Minibinder design against a Chlamydiota DUF3303 protein

A phenylalanine in a loop of the target, flanked by a lysine and a proline, marks one end of this binding site, and a helical stretch supplies most of the rest. The target is a DUF3303 domain-containing protein from unclassified Chlamydiota, possibly a single domain of it, and the binder has 75 residues. Every structure and binding verdict here is computed, not measured.

Target sequence: MKTLLFATFLKPGMLNAYKQFTAEITGPRKAEYKELLKRYGLKTVKVWHENLAGKDYVMIVHDAEDDALERLKNWISSTHPFDLWFGDHLNKCYEKFPEPSHLLFKFDLGN

Starting binder: SEEREAEEEVREQAEQFLRKAKGLSRKQLRSLLRNIIWYISNSGVSKEFQKEILRELARALGISSEEVEEIIEEV

The two are predicted to dock like this:
Amino acid sequence: MKTLLFATFLKPGMLNAYKQFTAEITGPRKAEYKELLKRYGLKTVKVWHENLAGKDYVMIVHDAEDDALERLKNWISSTHPFDLWFGDHLNKCYEKFPEPSHLLFKFDLGN
Amino acid sequence: SEEREAEEEVREQAEQFLRKAKGLSRKQLRSLLRNIIWYISNSGVSKEFQKEILRELARALGISSEEVEEIIEEV
Repeated sequence: MKTLLFATFLKPGMLNAYKQFTAEITGPRKAEYKELLKRYGLKTVKVWHENLAGKDYVMIVHDAEDDALERLKNWISSTHPFDLWFGDHLNKCYEKFPEPSHLLFKFDLGN
Repeated sequence: SEEREAEEEVREQAEQFLRKAKGLSRKQLRSLLRNIIWYISNSGVSKEFQKEILRELARALGISSEEVEEIIEEV
């Protein structure tokens, strides 16, 4: 099990569209979103939002299976109808293609 | 080199895309092509390599340069 972080600025003016998208995948399309998470080895999702210098910034955190990043390479060319819908909405809202952040430091207290 | 490794990854994804593009509806193909173009534009390979790969994809799928340019603008 590992932690993955994806972070990006939203395109200008897209915060409400992004909130609507997140409401869709946690509400009416929740079952399809759960199947997406399973396909790519993603166990949890938390999304954080900050306004940084007048721009909207989102941070997506997953607890994930050890092979999730390798499996996520298959998302790029996925033909699954929900994945296509999902990708279209990410492209609408995100300024850049989602790539994992690089871990700089990890320290476990041991308890 | 890192540039050669990135080009190899992009070419692998492009080849996978072509294999999977068969049988898609027009709408599905456009969505998939948008996702692939979005990936390529952020891959770190040169603009010239990006243009070469996109030209090859368009030719293989019978997609006009104009449609590819429309998708690039949407990305």

The starting design, which meets the target mainly through its first two helices, is the initial baseline. Each mutant is built on the current baseline and replaces it only if predicted to bind better. All changes are in the binder.

Mutant 1 combines Q13->L, S31->K and N42->D. Q13, in helix 1, hydrogen-bonds to the target's K73 backbone and touches I76. In helix 2, S31 meets target L84 and bonds to D88, while N42 rests on F97. The set is likely a wash, and the baseline stays. The bonds to K73 and D88 disappear, but D42 gains one to the F97 backbone, so losses and gains may cancel.

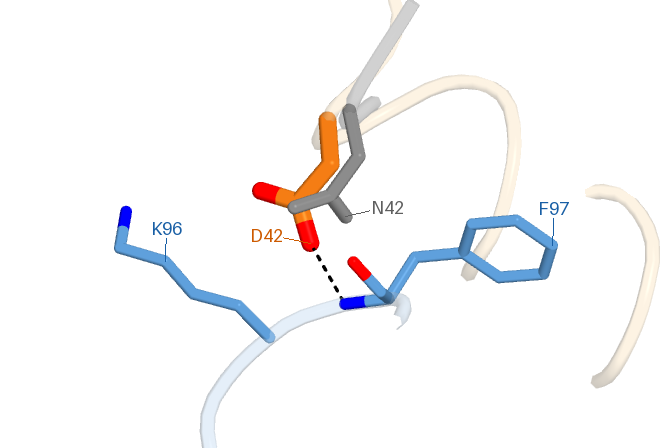
N42->D beside target K96 and F97, with the old side chain gray, the new one orange and target residues blue. Throughout, dashed lines are the polar contacts of just the one model drawn; the discussion ignores those that don't recur across predictions.

Mutant 2 makes E9->V and Q16->R in helix 1. E9 grazes target K73, and Q16 lies against S77 and hydrogen-bonds to it. Predicted engagement falls, and the pair is dropped. V9 has no steady contact, and R16 trades S77 for a bond to N74. Either the trade or the loss of an acid near K73 could be responsible.

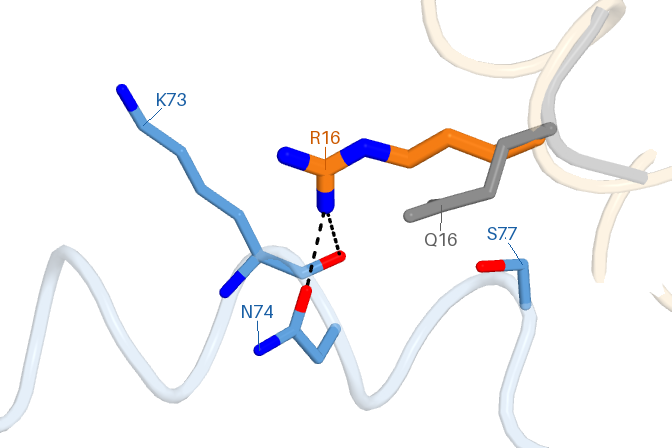
Q16->R with target K73, N74 and S77.

Mutant 3 pairs F17->D with N35->V. F17, in helix 1, only brushes target S77, while N35, in helix 2, bonds to the I76 backbone. The mutant is predicted to bind far less tightly and cannot be placed reliably. Valine's side chain cannot hydrogen-bond, and aspartate in place of an aromatic ring may upset the binder's own packing.

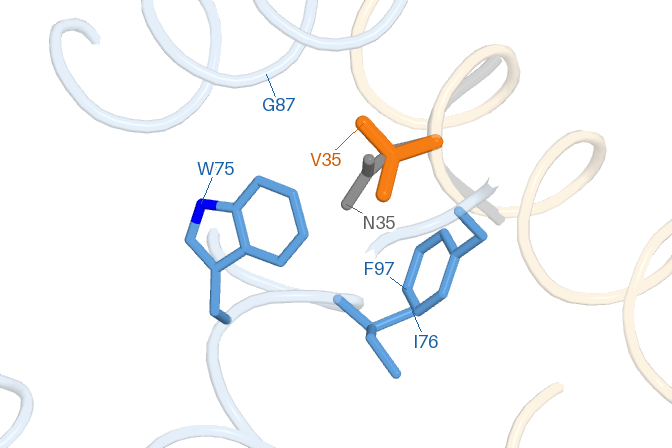
N35->V with target W75, I76, G87 and F97.

Mutant 4 carries R34->H and I36->T in helix 2. R34 forms a salt bridge with target D88 and touches N91, and I36 sits against I76 and S77. The computed call is much weaker binding, with no trustworthy placement. Histidine, shorter and mostly uncharged, probably cannot keep the salt bridge, though threonine's smaller nonpolar surface may also matter.

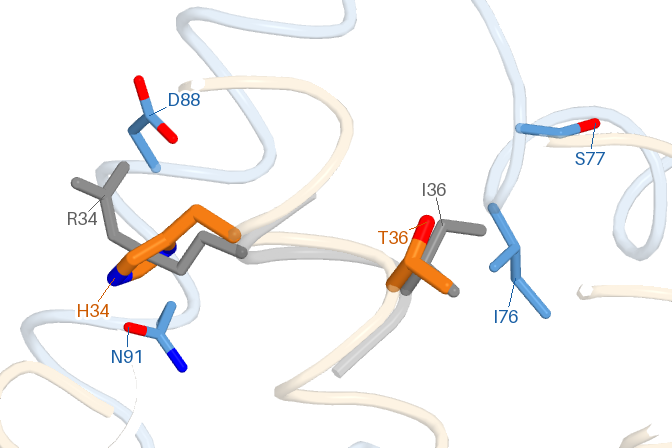
R34->H and I36->T with target I76, S77, D88 and N91.

Mutant 5 combines Q16->R, L32->F and I36->Q. All three original residues touch target S77; L32, in helix 2, also reaches L84, and I36 reaches I76. This is likely a large setback. F32 extends to S78 and T79, but R16 and Q36 make only glancing contacts, and binder N35 loses its backbone bond. The ring may crowd the site, or the other changes may loosen it.

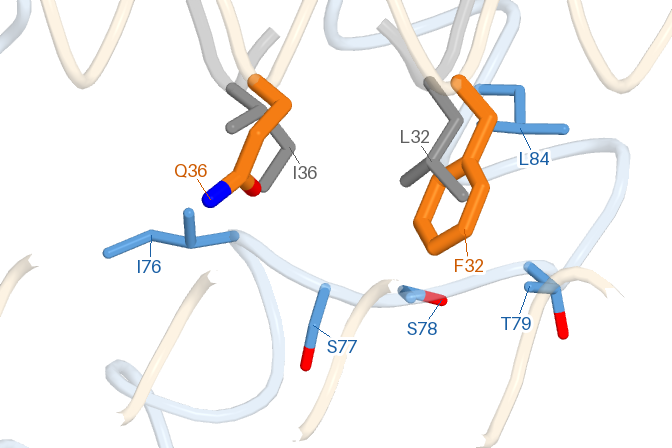
L32->F and I36->Q with target I76, S77, S78, T79 and L84.

Mutant 6 makes K20->Q, L24->R and N42->Y. K20, in helix 1, touches target S77 and T79, the loop residue L24 touches T79, and N42 meets F97. Predicted engagement is comparable, so the baseline stands. Q20 keeps S77, R24 keeps T79, and Y42 adds K96 and a bond to the E95 backbone. Lost contacts from binder Q28, N35 and I36 may offset these additions.

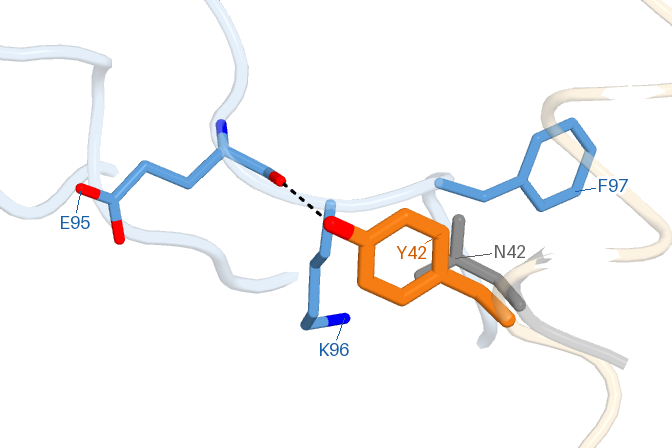
N42->Y with target E95, K96 and F97.

Mutant 7 pairs Q16->K with K20->N. Q16 hydrogen-bonds to target S77, while K20 simply lies against S77 and T79. The mutant is predicted to bind more tightly and becomes the baseline. K16 bonds to N74, and N20 bonds to both the backbone and side chain of S77, although binder I36 eases away. The short amide may cover S77 while lysine reaches a new partner, but neither change is tested alone.

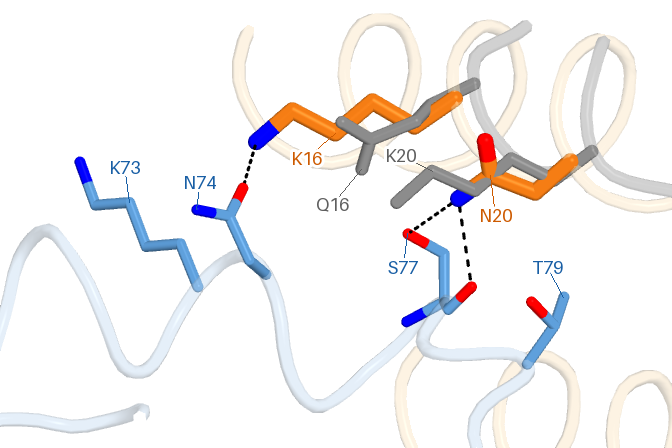
K20->N and Q16->K with target K73, N74, S77 and T79.

Mutant 8 is Q13->R alone, replacing the glutamine that bonds to the target's K73 backbone and touches I76. The computed call is much weaker binding. R13 merely leans on K73, and binder N20 and N35 each lose a hydrogen bond. A long cation beside a lysine may shift the binder out of position.

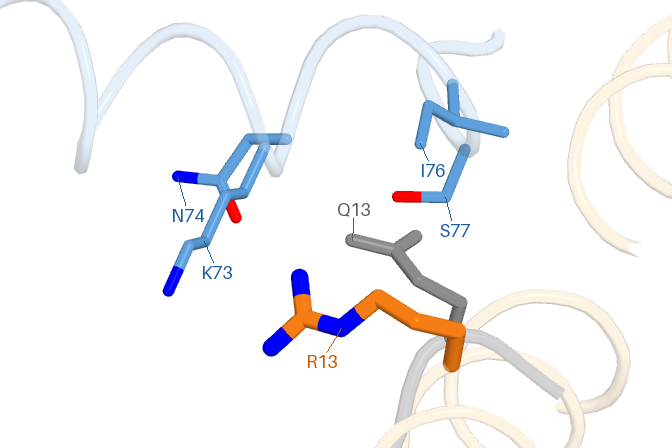
Q13->R with target K73, N74, I76 and S77.

Mutant 9 combines Q13->E, L24->Q and W38->N. Q13 meets target K73 and I76, L24 meets T79, and W38, in helix 2, spans L90, N91, Y94, K96, F97 and P98. The trio is likely a large setback, and its position on the target is uncertain. Asparagine cannot fill the space of an indole ring, which makes it the leading suspect, though the other changes may contribute.

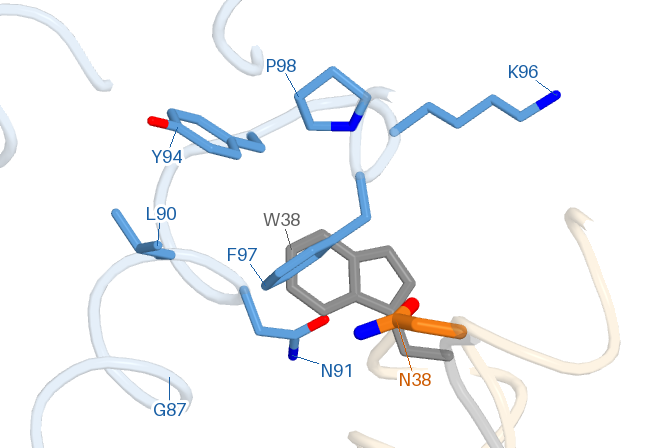
W38->N with target G87, L90, N91, Y94, K96, F97 and P98.

Mutant 10 is V75->A, at the binder's last residue, which skims target K11 and N91. Predicted engagement drops, and valine stays. A75 retains only a faint touch on N91. Such marginal contacts do not explain the result.

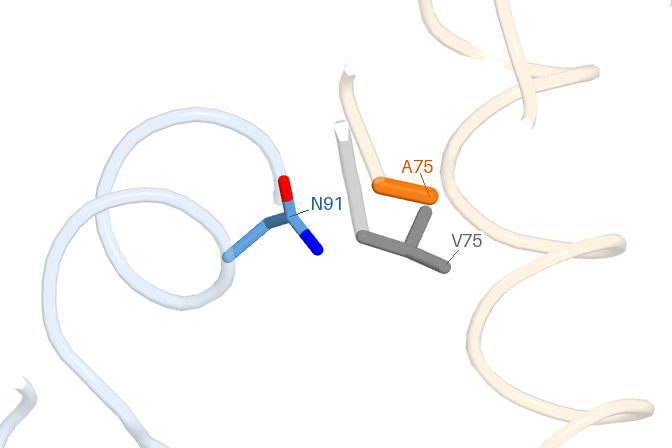
V75->A in the binder, beside target N91.

Mutant 11 is N35->K, replacing the asparagine bonded to the target's I76 backbone. The complex is predicted to be tighter, and this mutant becomes the baseline. K35 bonds to the backbone of W75 and S78 and lies along W75 and I76. Its longer chain probably supplies nonpolar contact while delivering an amine to carbonyls near the end of the target helix.

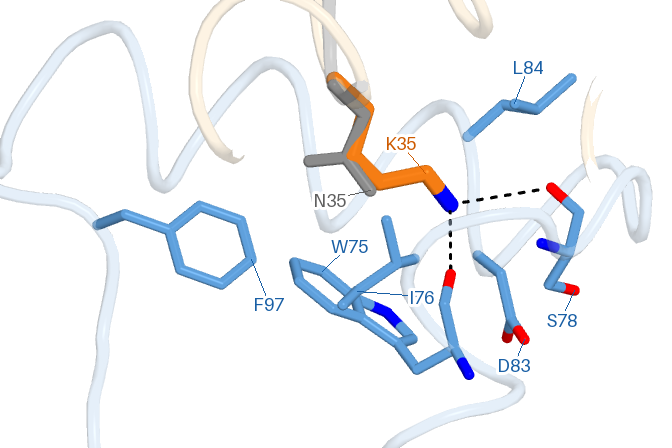
N35->K with target W75, I76, S78, D83, L84 and F97.

Mutant 12 makes Q13->Y and K35->V. Q13 bonds to the target's K73 backbone, and K35 to that of W75 and S78. The computed call is much weaker binding, so both residues stay. Y13 preserves its bond, whereas V35 only touches I76 and G87, and binder N20 loses a bond to S77. Removing the amine is the likelier cause, consistent with mutant 3, but valine is never tested alone.

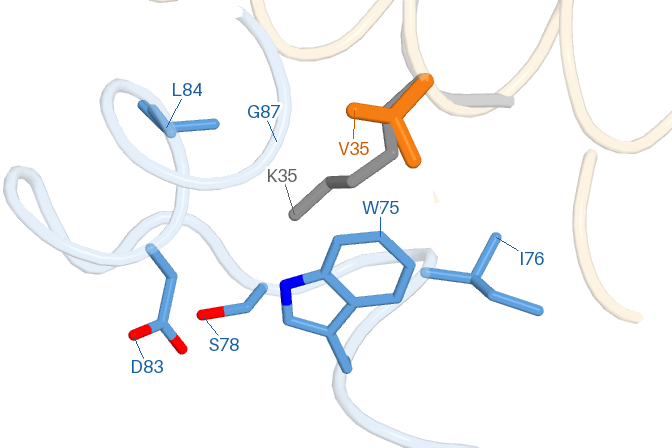
K35->V with target W75, I76, S78, D83, L84 and G87.

Mutant 13 pairs Q28->M with Y39->I in helix 2. Q28 rests on target L84, and Y39 on I76 and F97. The pair is likely a large setback. Both replacements keep those partners, but binder Q13 loses its K73 bond and W38 loses P98. A branched aliphatic side chain may support this region less well than a flat ring.

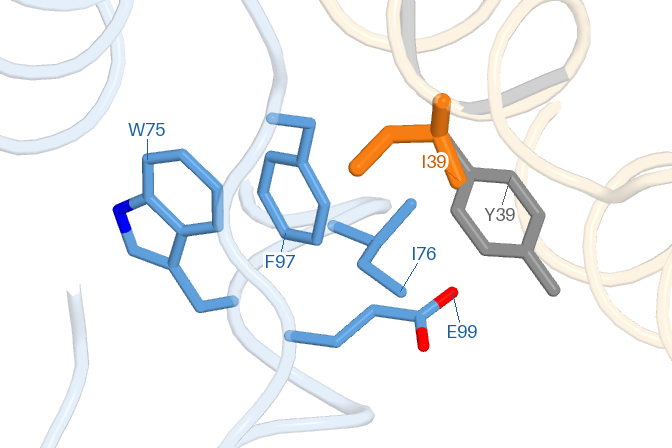
Y39->I with target W75, I76, F97 and E99.

Mutant 14 carries S31->A and L32->I. Both original residues touch target L84, with S31 also bonding to D88 and L32 meeting S77. Predicted engagement falls sharply. A31 cannot bond to D88 and binder Q28 leaves L84, while I32 keeps leucine's partners. Mutant 1 loses the same bond with no net cost, so isoleucine's branching may matter too.

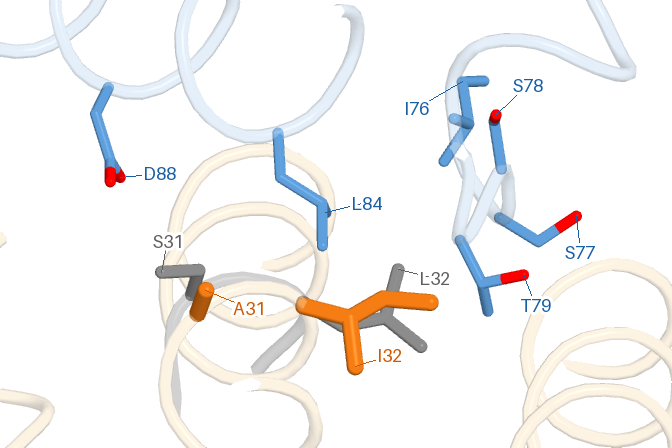
L32->I and S31->A with target I76, S77, S78, T79, L84 and D88.

Mutant 15 makes L24->H and L32->Y. L24 touches target T79, and L32 touches S77 and L84. The mutant is predicted to bind far less tightly. H24 adds a bond to T79 and Y32 one to the S77 backbone, yet binder N20 loses a bond to S77 and S31 leaves L84. As in mutant 5, a ring at position 32 may displace its neighbours.

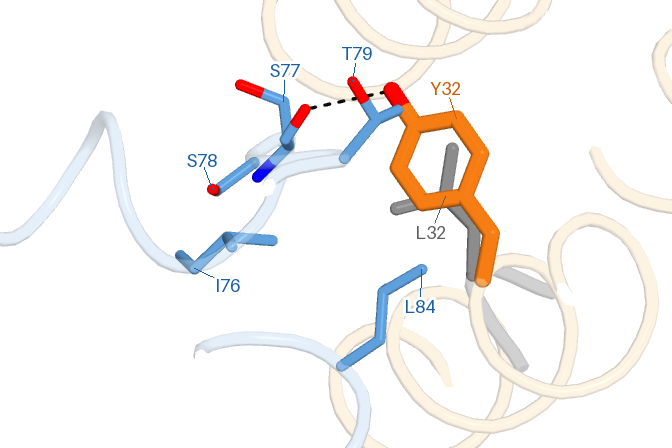
L32->Y with target I76, S77, S78, T79 and L84.

Mutant 16 combines F17->V, I36->F and Y39->W. In the baseline, F17 grazes target S77, I36 grazes I76, and Y39 rests on I76 and F97. The computed call is stronger binding, and all three changes are kept. V17 settles against S77, F36 still only skims I76, and W39 keeps tyrosine's partners. Binder L32 shifts from L84 to T79, and N20 retains only its backbone bond. The larger indole may cover the nonpolar patch better, but the credit cannot be divided.

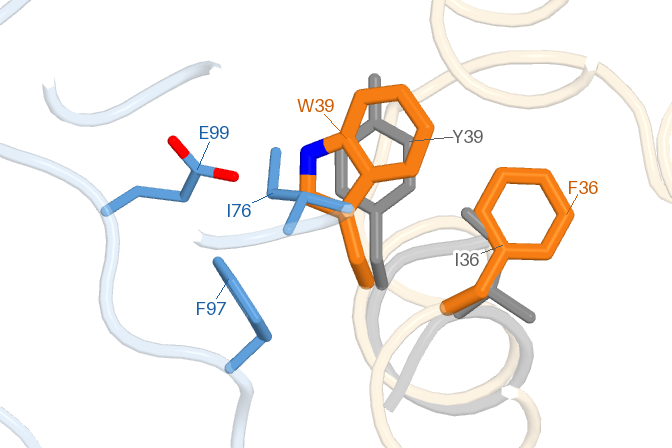
Y39->W and I36->F with target I76, F97 and E99.

Mutant 16 is the best design overall, carrying Q16->K, F17->V, K20->N, N35->K, I36->F and Y39->W. Its modelled interface is confident, and it is predicted to bind far better than the start.

Final binder: SEEREAEEEVREQAEKVLRNAKGLSRKQLRSLLRKFIWWISNSGVSKEFQKEILRELARALGISSEEVEEIIEEV

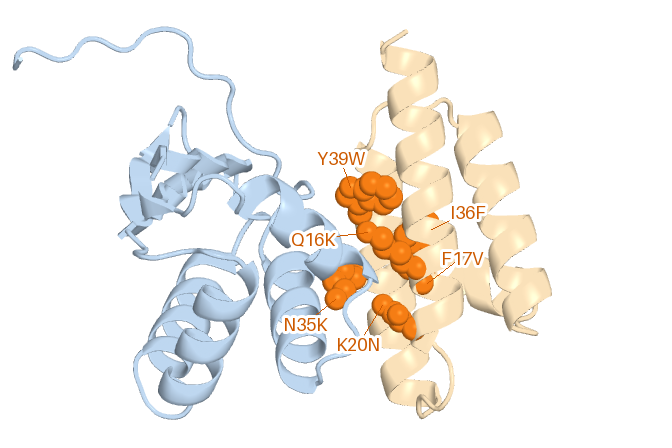
The whole final complex, with the target pale blue, the binder pale orange and side chains that differ from the start as orange spheres.

The predictions favor aromatic cover around target F97: tryptophan at binder position 38 for the patch from L90 to P98, and a large ring at 39 bridging I76 and F97. They also favor hydrogen bonds along the target's K73 to S78 stretch. Binder K35 has the clearest support as an isolated gain, Q13 outperforms arginine, and K16 and N20 help as a pair. The best design also retains R34 and S31 against target D88, and leucine at 32.

The predictions argue against arginine at binder position 13 and trimming the terminal valine. Valine at 35, small polar residues at 36 or 38, and rings or isoleucine at 32 appear only in much weaker mutants, though always alongside other changes. Position 42 seems more tolerant. Extra contacts alone are a poor guide, since several mutants gain them while losing existing hydrogen bonds and predicted affinity.